Interviewer: The target is a head-tail connector protein from Bacillaceae: MIKITELDIAFVKNYLRVDFEEDDLFIDMLITASQGFIQTYLNQKFTDFEEVPDELTIPALTLIAHWYENREIKTDRGAHEILYSFSGILDMHRLWQGGAILI

The starting nanobody, numbered sequentially along its chain, is: EVQLVESGGGVVQPGGSLRLSCAASGFTISDYNGYWYRQAAGIERELIAAIKTSGRTLYVDSVKGRFTISRDNSENTMYLQMNSLRAEDTGLYYCARFPSPDEYPGGELKIIWGQGTLVTVSS

Designer: Every structure and binding outcome here is predicted by a model, not measured.

Interviewer: Does P101L/Y104M/L109S in the binder favour binding or disfavour it?

Designer: The prediction disfavours it. In the starting CDR3 loop, P101 rests on target Q39 and makes a backbone hydrogen bond to T40. Y104 lies against target F37 and T40, and L109 against W67, I73 and T75. The candidate has no reliable pose, and no single mutation can be blamed.

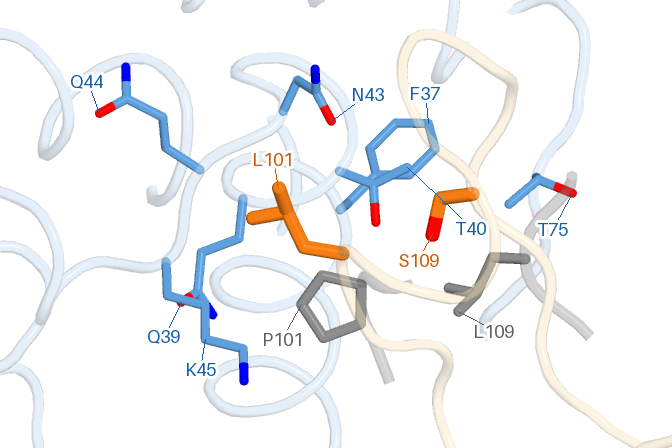
P101L and L109S near target F37, Q39, T40 and T75, with old side chains gray, new ones orange and target residues blue. Dashes in these pictures mark polar contacts in a single prediction; only those that persist from model to model count as bonds in the text.

Interviewer: What happens to affinity with Y104M alone?

Designer: Predicted affinity falls, and the binder's placement becomes uncertain. In this design, flexible methionine may be a poor substitute for a flat ring against target F37 and T40.

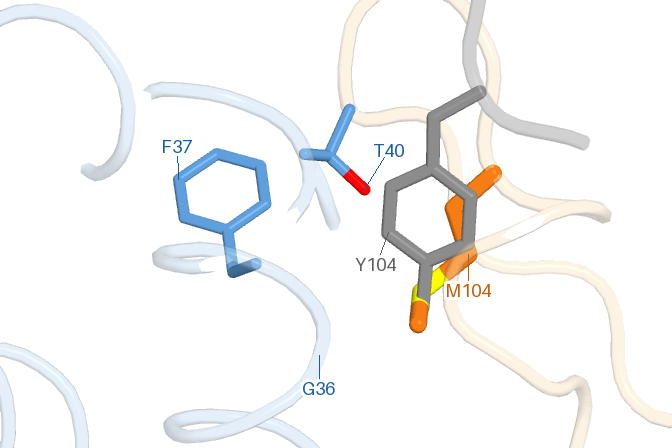
Y104M beside target G36, F37 and T40.

Interviewer: Does L58I/G107R/E108R outperform the starting design?

Designer: No, it is predicted to underperform. L58 in CDR2 sits against target L25 and D28, while G107 and E108 in CDR3 only graze the surface around T75. Without a dependable pose, I cannot separate the change of shape from the added positive charge.

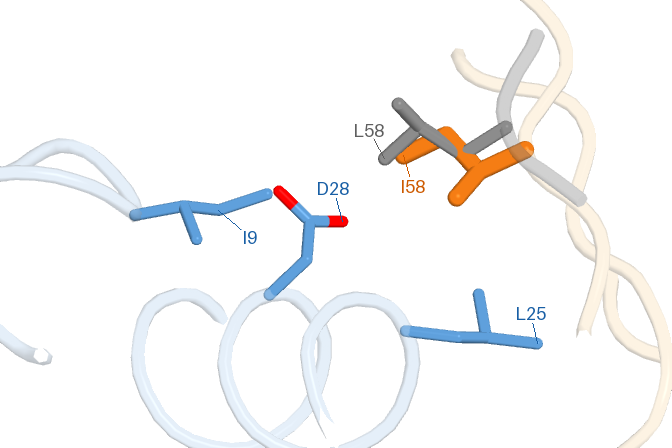
L58I with target I9, L25 and D28.

Interviewer: How would you categorise L58V: affinity-enhancing, reducing or neutral?

Designer: Affinity-reducing in the model, with no settled pose. Valine is shorter than leucine and branches closer to the backbone, so it may not reach target L25 and D28 as well.

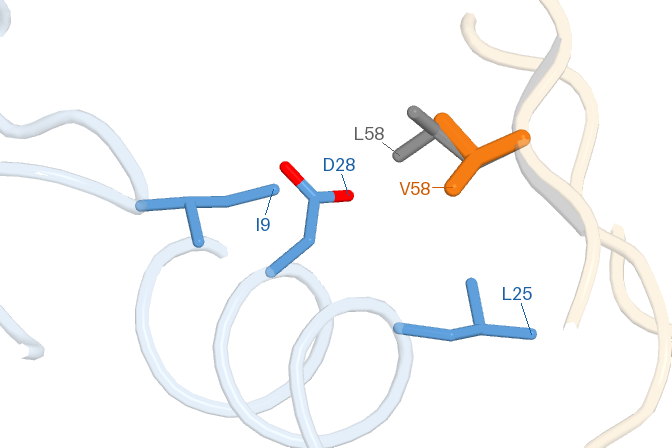
L58V laid onto the earlier design's pose, near target I9, L25 and D28.

Interviewer: N33F/Y59S/P101G: good idea or bad idea for binding?

Designer: Bad idea; predicted binding drops. Phenylalanine lacks the polar side chain of N33 in CDR1, which hydrogen-bonds to target T32. Glycine removes the proline ring that meets target Q39, while Y59 in CDR2 only brushes L25 to begin with. The new pose is too uncertain to show which matters.

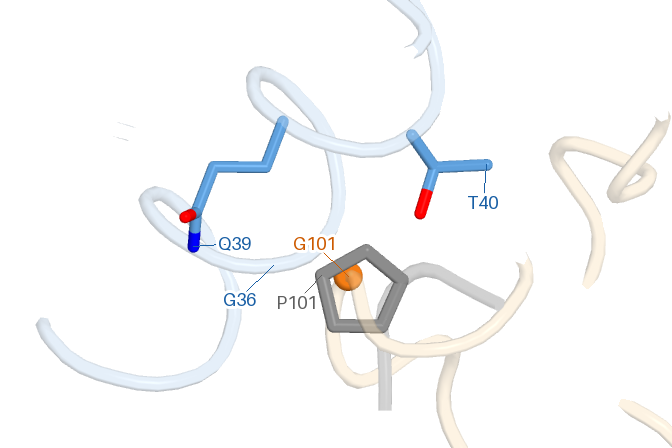
P101G beside target G36, Q39 and T40.

Interviewer: Would Y35R bind more weakly or more strongly than the starting design?

Designer: More weakly, the model predicts, and it finds no convincing placement. Y35 in CDR1 lies on target M29, whose greasy side chain probably suits an aromatic ring better than a charged group.

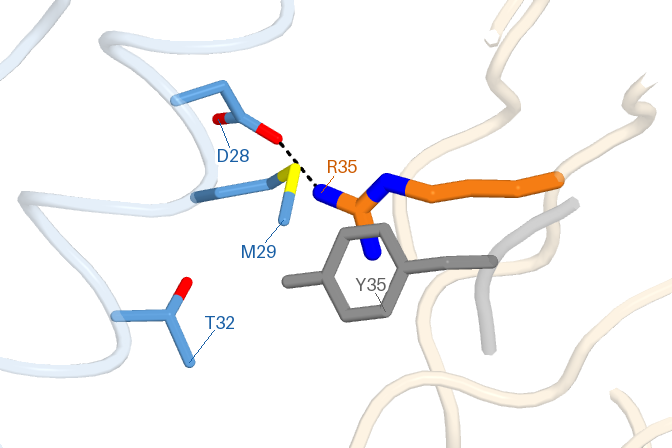
Y35R with target D28, M29 and T32.

Interviewer: Does L109K favour binding or disfavour it?

Designer: It disfavours predicted binding and leaves the pose unresolved. L109 nestles against target W67, I73 and T75, with a backbone hydrogen bond to T75. Bringing a positive charge into that largely nonpolar patch may be costly.

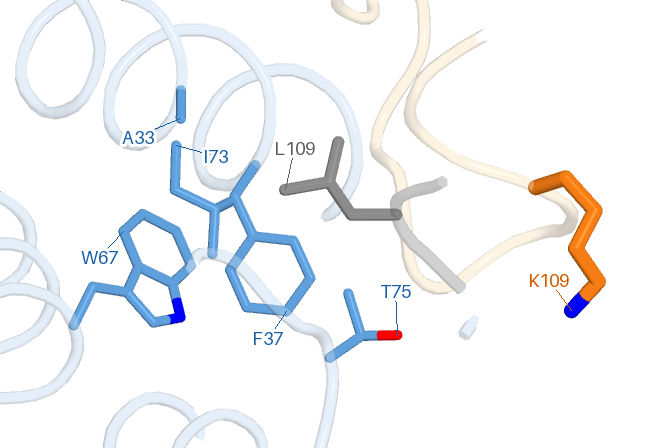
L109K laid onto the earlier design's pose, near target W67, I73 and T75.

Interviewer: What happens to affinity when G107Y is introduced?

Designer: Predicted affinity rises, making this the best design so far. Glycine only skims target F37, T75 and H80, whereas tyrosine presses against F37, T40, Y41, H80 and L83. The ring probably fills vacant space in an aromatic patch. Binder L109 also trades its packing against target T75 for A33.

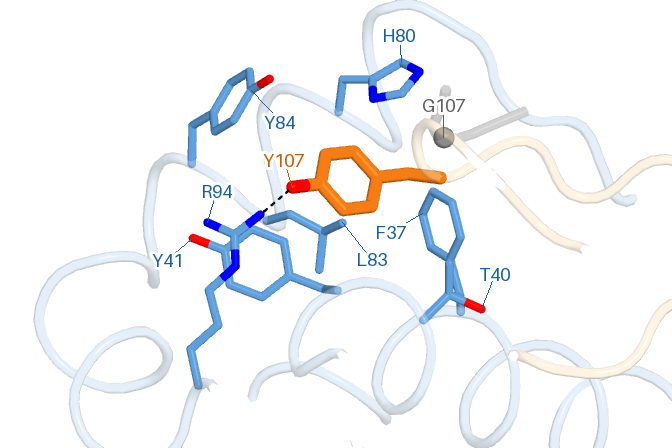
G107Y among target F37, T40, Y41, H80 and L83.

Interviewer: With G107Y carried forward, does N33D/Y107G/E108I outperform the best design so far?

Designer: No, it underperforms badly in the prediction, with no trustworthy pose. Returning to glycine removes the ring that just helped, a likely cause. Changes at N33, which bonds to target T32, and E108, near target T75, may also contribute.

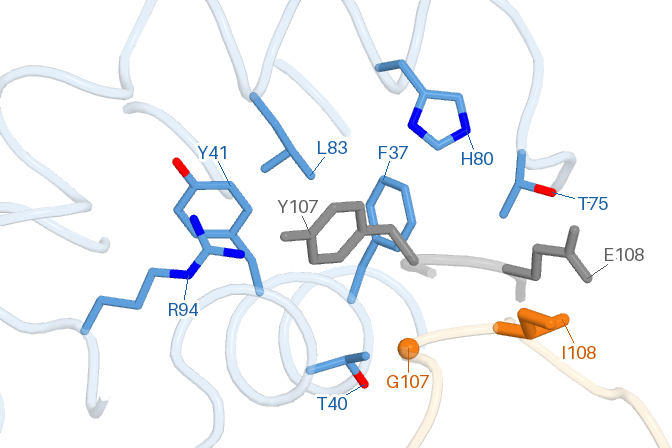
Y107G and E108I laid onto the earlier design's pose, near target F37, Y41, T75 and H80.

Interviewer: Is N33D/F98L/K110L affinity-enhancing, reducing or neutral?

Designer: Strongly affinity-enhancing, as modelled, so it becomes the best design so far. In CDR3, L98 keeps phenylalanine's contacts with target M29, T32 and A33 but loses I73, and position 110 has no lasting contact before or after. D33 gives up the hydrogen bond to target T32.

Elsewhere, binder K52 gains a hydrogen bond to T32, and R56 a salt bridge to target D28. Binder L58 loses target I9, and Y107 loses H80 and L83. The smaller leucine may let the binder settle differently, but the three mutations cannot be credited separately.

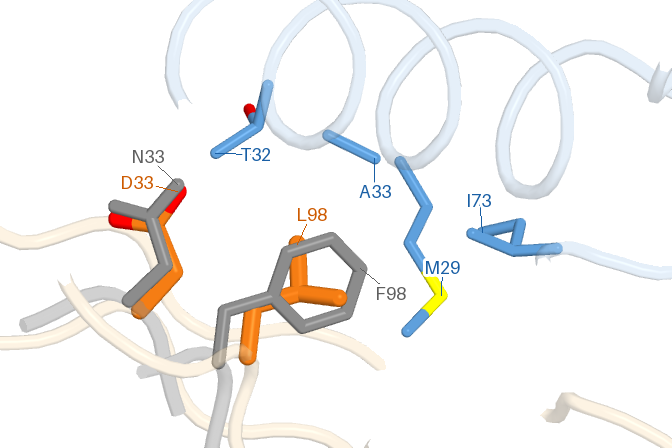
F98L and N33D with target M29, T32, A33 and I73.

Interviewer: Building on that design, is P99G/Y107G/I111F a good or bad idea?

Designer: Bad idea; computed binding drops sharply. Y107 now lies against target T40 and Y41 and hydrogen-bonds to R94, while glycine merely grazes T40. Also in CDR3, F111 improves packing on target M29 and I73, and position 99 makes no steady contact either way. Losing the tyrosine plausibly hurts, and two extra glycines may loosen the loop.

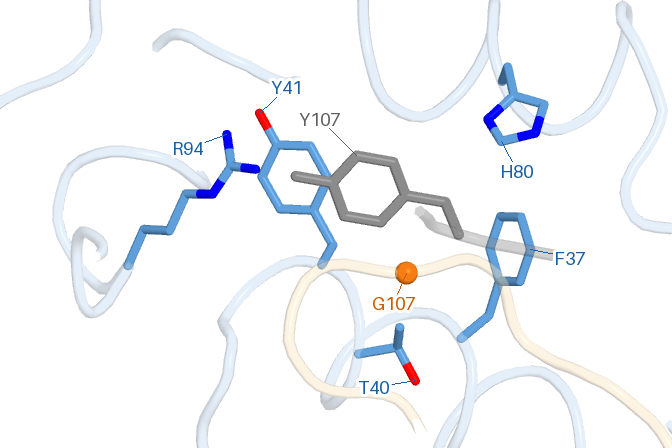
Y107G near target T40, Y41 and R94.

Interviewer: Would Y59M/E108Y/L109N bind more weakly or more strongly?

Designer: Probably neither; the predictions are roughly equal, so it is not kept. Positions 59 and 108 still just brush target L25 and T75. N109 loses leucine's packing on target W67 and I73 and the backbone bond to T75, and binder E44 approaches the like-charged target E72. The contacts don't explain why this is tolerated.

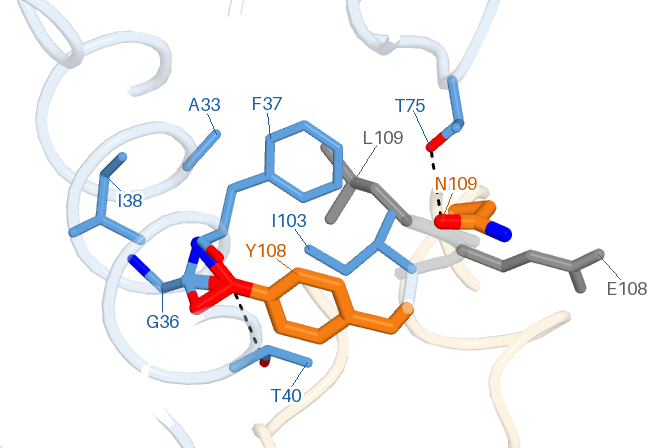
L109N and E108Y with target A33, F37, T40 and T75.

Interviewer: Does Y59F favour binding or disfavour it?

Designer: Neither, it seems from the model, and tyrosine stays. Both rings make only glancing contact with target L25, so the hydroxyl probably contributes little.

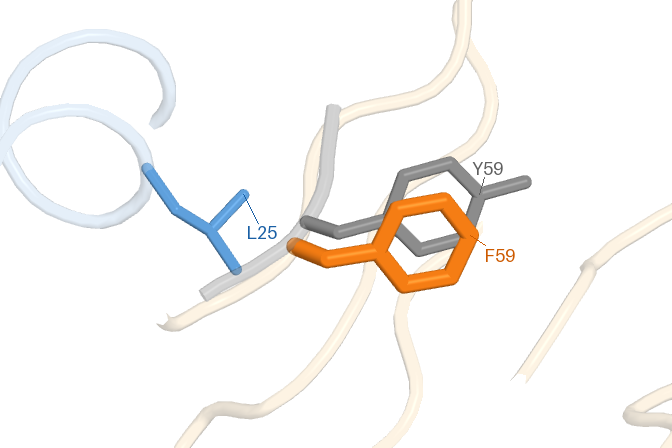
Y59F beside target L25.

Interviewer: What happens to affinity with L98P?

Designer: Predicted affinity falls steeply, and no credible pose remains. Leucine covers target M29, T32 and A33. Proline has less reach and restricts the backbone, so it may both remove that packing and distort the base of CDR3.

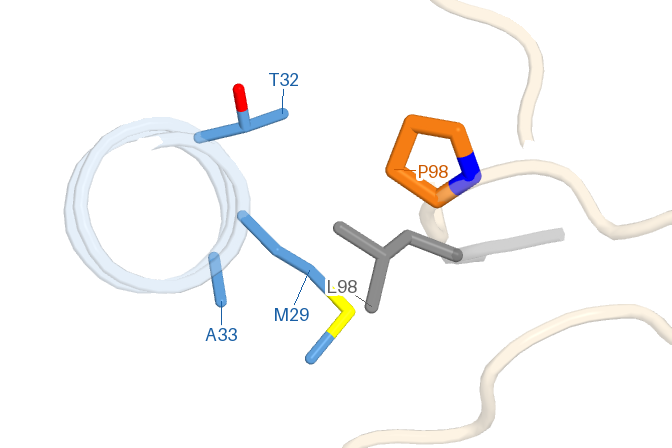
L98P with target M29, T32 and A33.

Interviewer: Does Y104H outperform the best design so far?

Designer: No, they are predicted to perform alike, so Y104 stays. Tyrosine lies on target F37 and T40, while histidine holds no steady contact. That packing seems dispensable here. Since methionine hurts the starting design, either a ring helps shape the loop or this design depends less on the position.

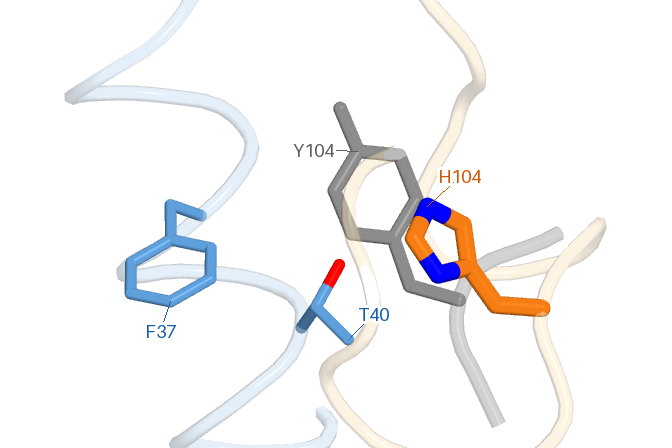
Y104H near target F37 and T40.

Interviewer: How would you categorise L98I/D102M/Y107R?

Designer: Strongly affinity-reducing, by prediction. I98 keeps the contacts with target M29, T32 and A33. However, M102 in CDR3 loses aspartate's salt bridge to target K45, and R107 loses tyrosine's hold on T40, Y41 and R94. Target R94 might repel another arginine, though no mutation is isolated here.

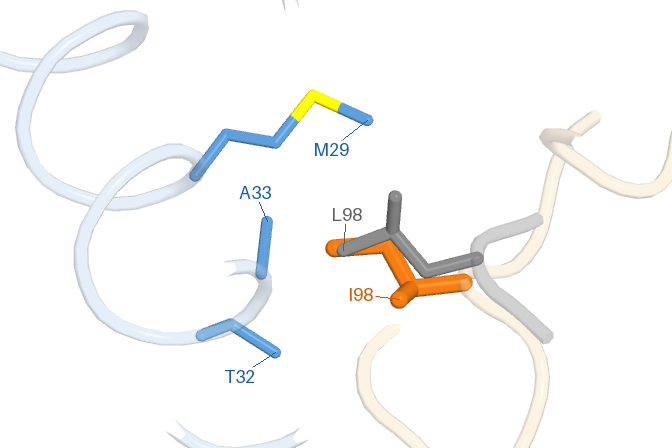
L98I against target M29, T32 and A33.

Interviewer: Y35I/L58R/Y104Q: good idea or bad idea?

Designer: Bad idea; modelled binding drops a long way, and the binder cannot be placed with confidence. Three packing sites change together: Y35 on target M29, L58 on L25 and D28, and Y104 on F37 and T40. Arginine could in principle pair with D28, but nothing here shows that it does.

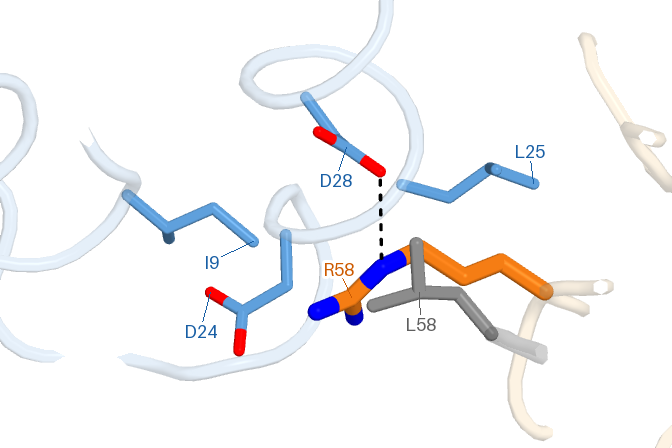
L58R with target I9, D24, L25 and D28.

Interviewer: Would P101D/Y107F/L109A bind more weakly or more strongly?

Designer: More weakly, the model suggests. F107 packs broadly, reaching target F37, H80 and L83, but lacks tyrosine's hydroxyl and loses the bond to R94. D101 only skims target Q39 and K45, and A109 lets go of W67, I73 and T75. Binder R56 and L58 also lose their grip on target D28. Wider packing by one ring apparently does not offset all this.

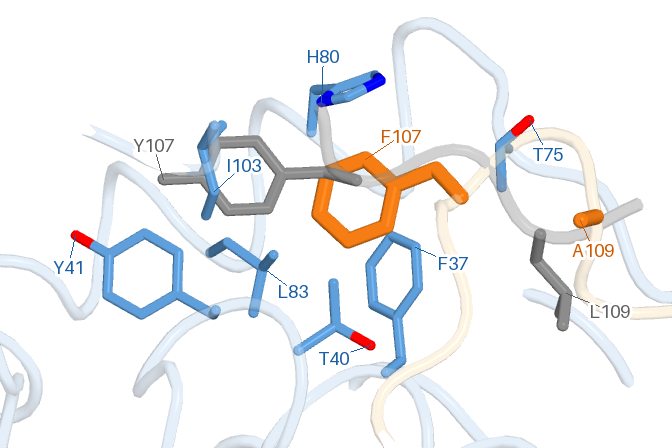
Y107F and L109A among target F37, T40, T75, H80 and L83.

Interviewer: Does S54N/P105K/I111F favour binding or disfavour it?

Designer: It heavily disfavours predicted binding. Positions 54 in CDR2 and 105 in CDR3 have no stable target contact before or after. F111 presses on target M29 and I73, which isoleucine only grazes, while binder Y37 and L98 lose M29. Crowding is possible, but the earlier I111F candidate shows no such losses, so removing the loop's proline may matter too.

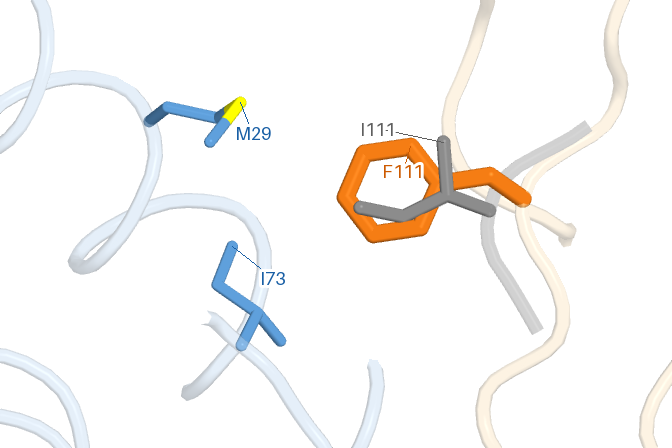
I111F beside target M29 and I73.

Interviewer: Which design is best overall?

Designer: The one carrying N33D/F98L/G107Y/K110L. It is predicted to bind far better than the start, with a confidently modelled interface: EVQLVESGGGVVQPGGSLRLSCAASGFTISDYDGYWYRQAAGIERELIAAIKTSGRTLYVDSVKGRFTISRDNSENTMYLQMNSLRAEDTGLYYCARLPSPDEYPGYELLIIWGQGTLVTVSS

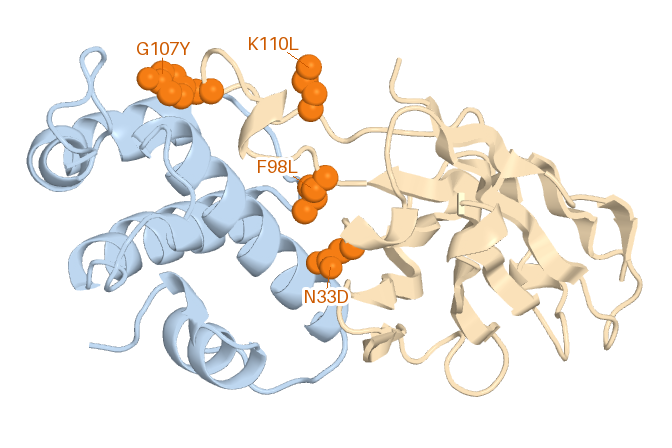
The final complex, with the target pale blue, the binder pale orange and the N33D/F98L/G107Y/K110L side chains as orange spheres.

Interviewer: What does this target want from a binder?

Designer: The predictions favour tyrosine at binder position 107, with its ring against target T40 and Y41 and a hydrogen bond to R94. G107Y is the only mutation shown to help alone. They also favour nonpolar cover for the target helix bearing L25, M29 and A33, supplied by binder Y35, L58 and L98 with framework Y37 and L47. L98 is supported as part of a set with D33 and L110.

Around that core, the favoured design pairs opposite charges: binder K52 and R56 with target D28, and binder D102 with target K45. There is some latitude at binder 59, for histidine at 104 and, in one combination, for asparagine at 109.

The predictions argue against proline at 98, valine at 58, arginine at 35, lysine at 109 and methionine at 104, the last four judged in the starting design. They also disfavour every candidate that replaces Y107, although each carries other mutations too.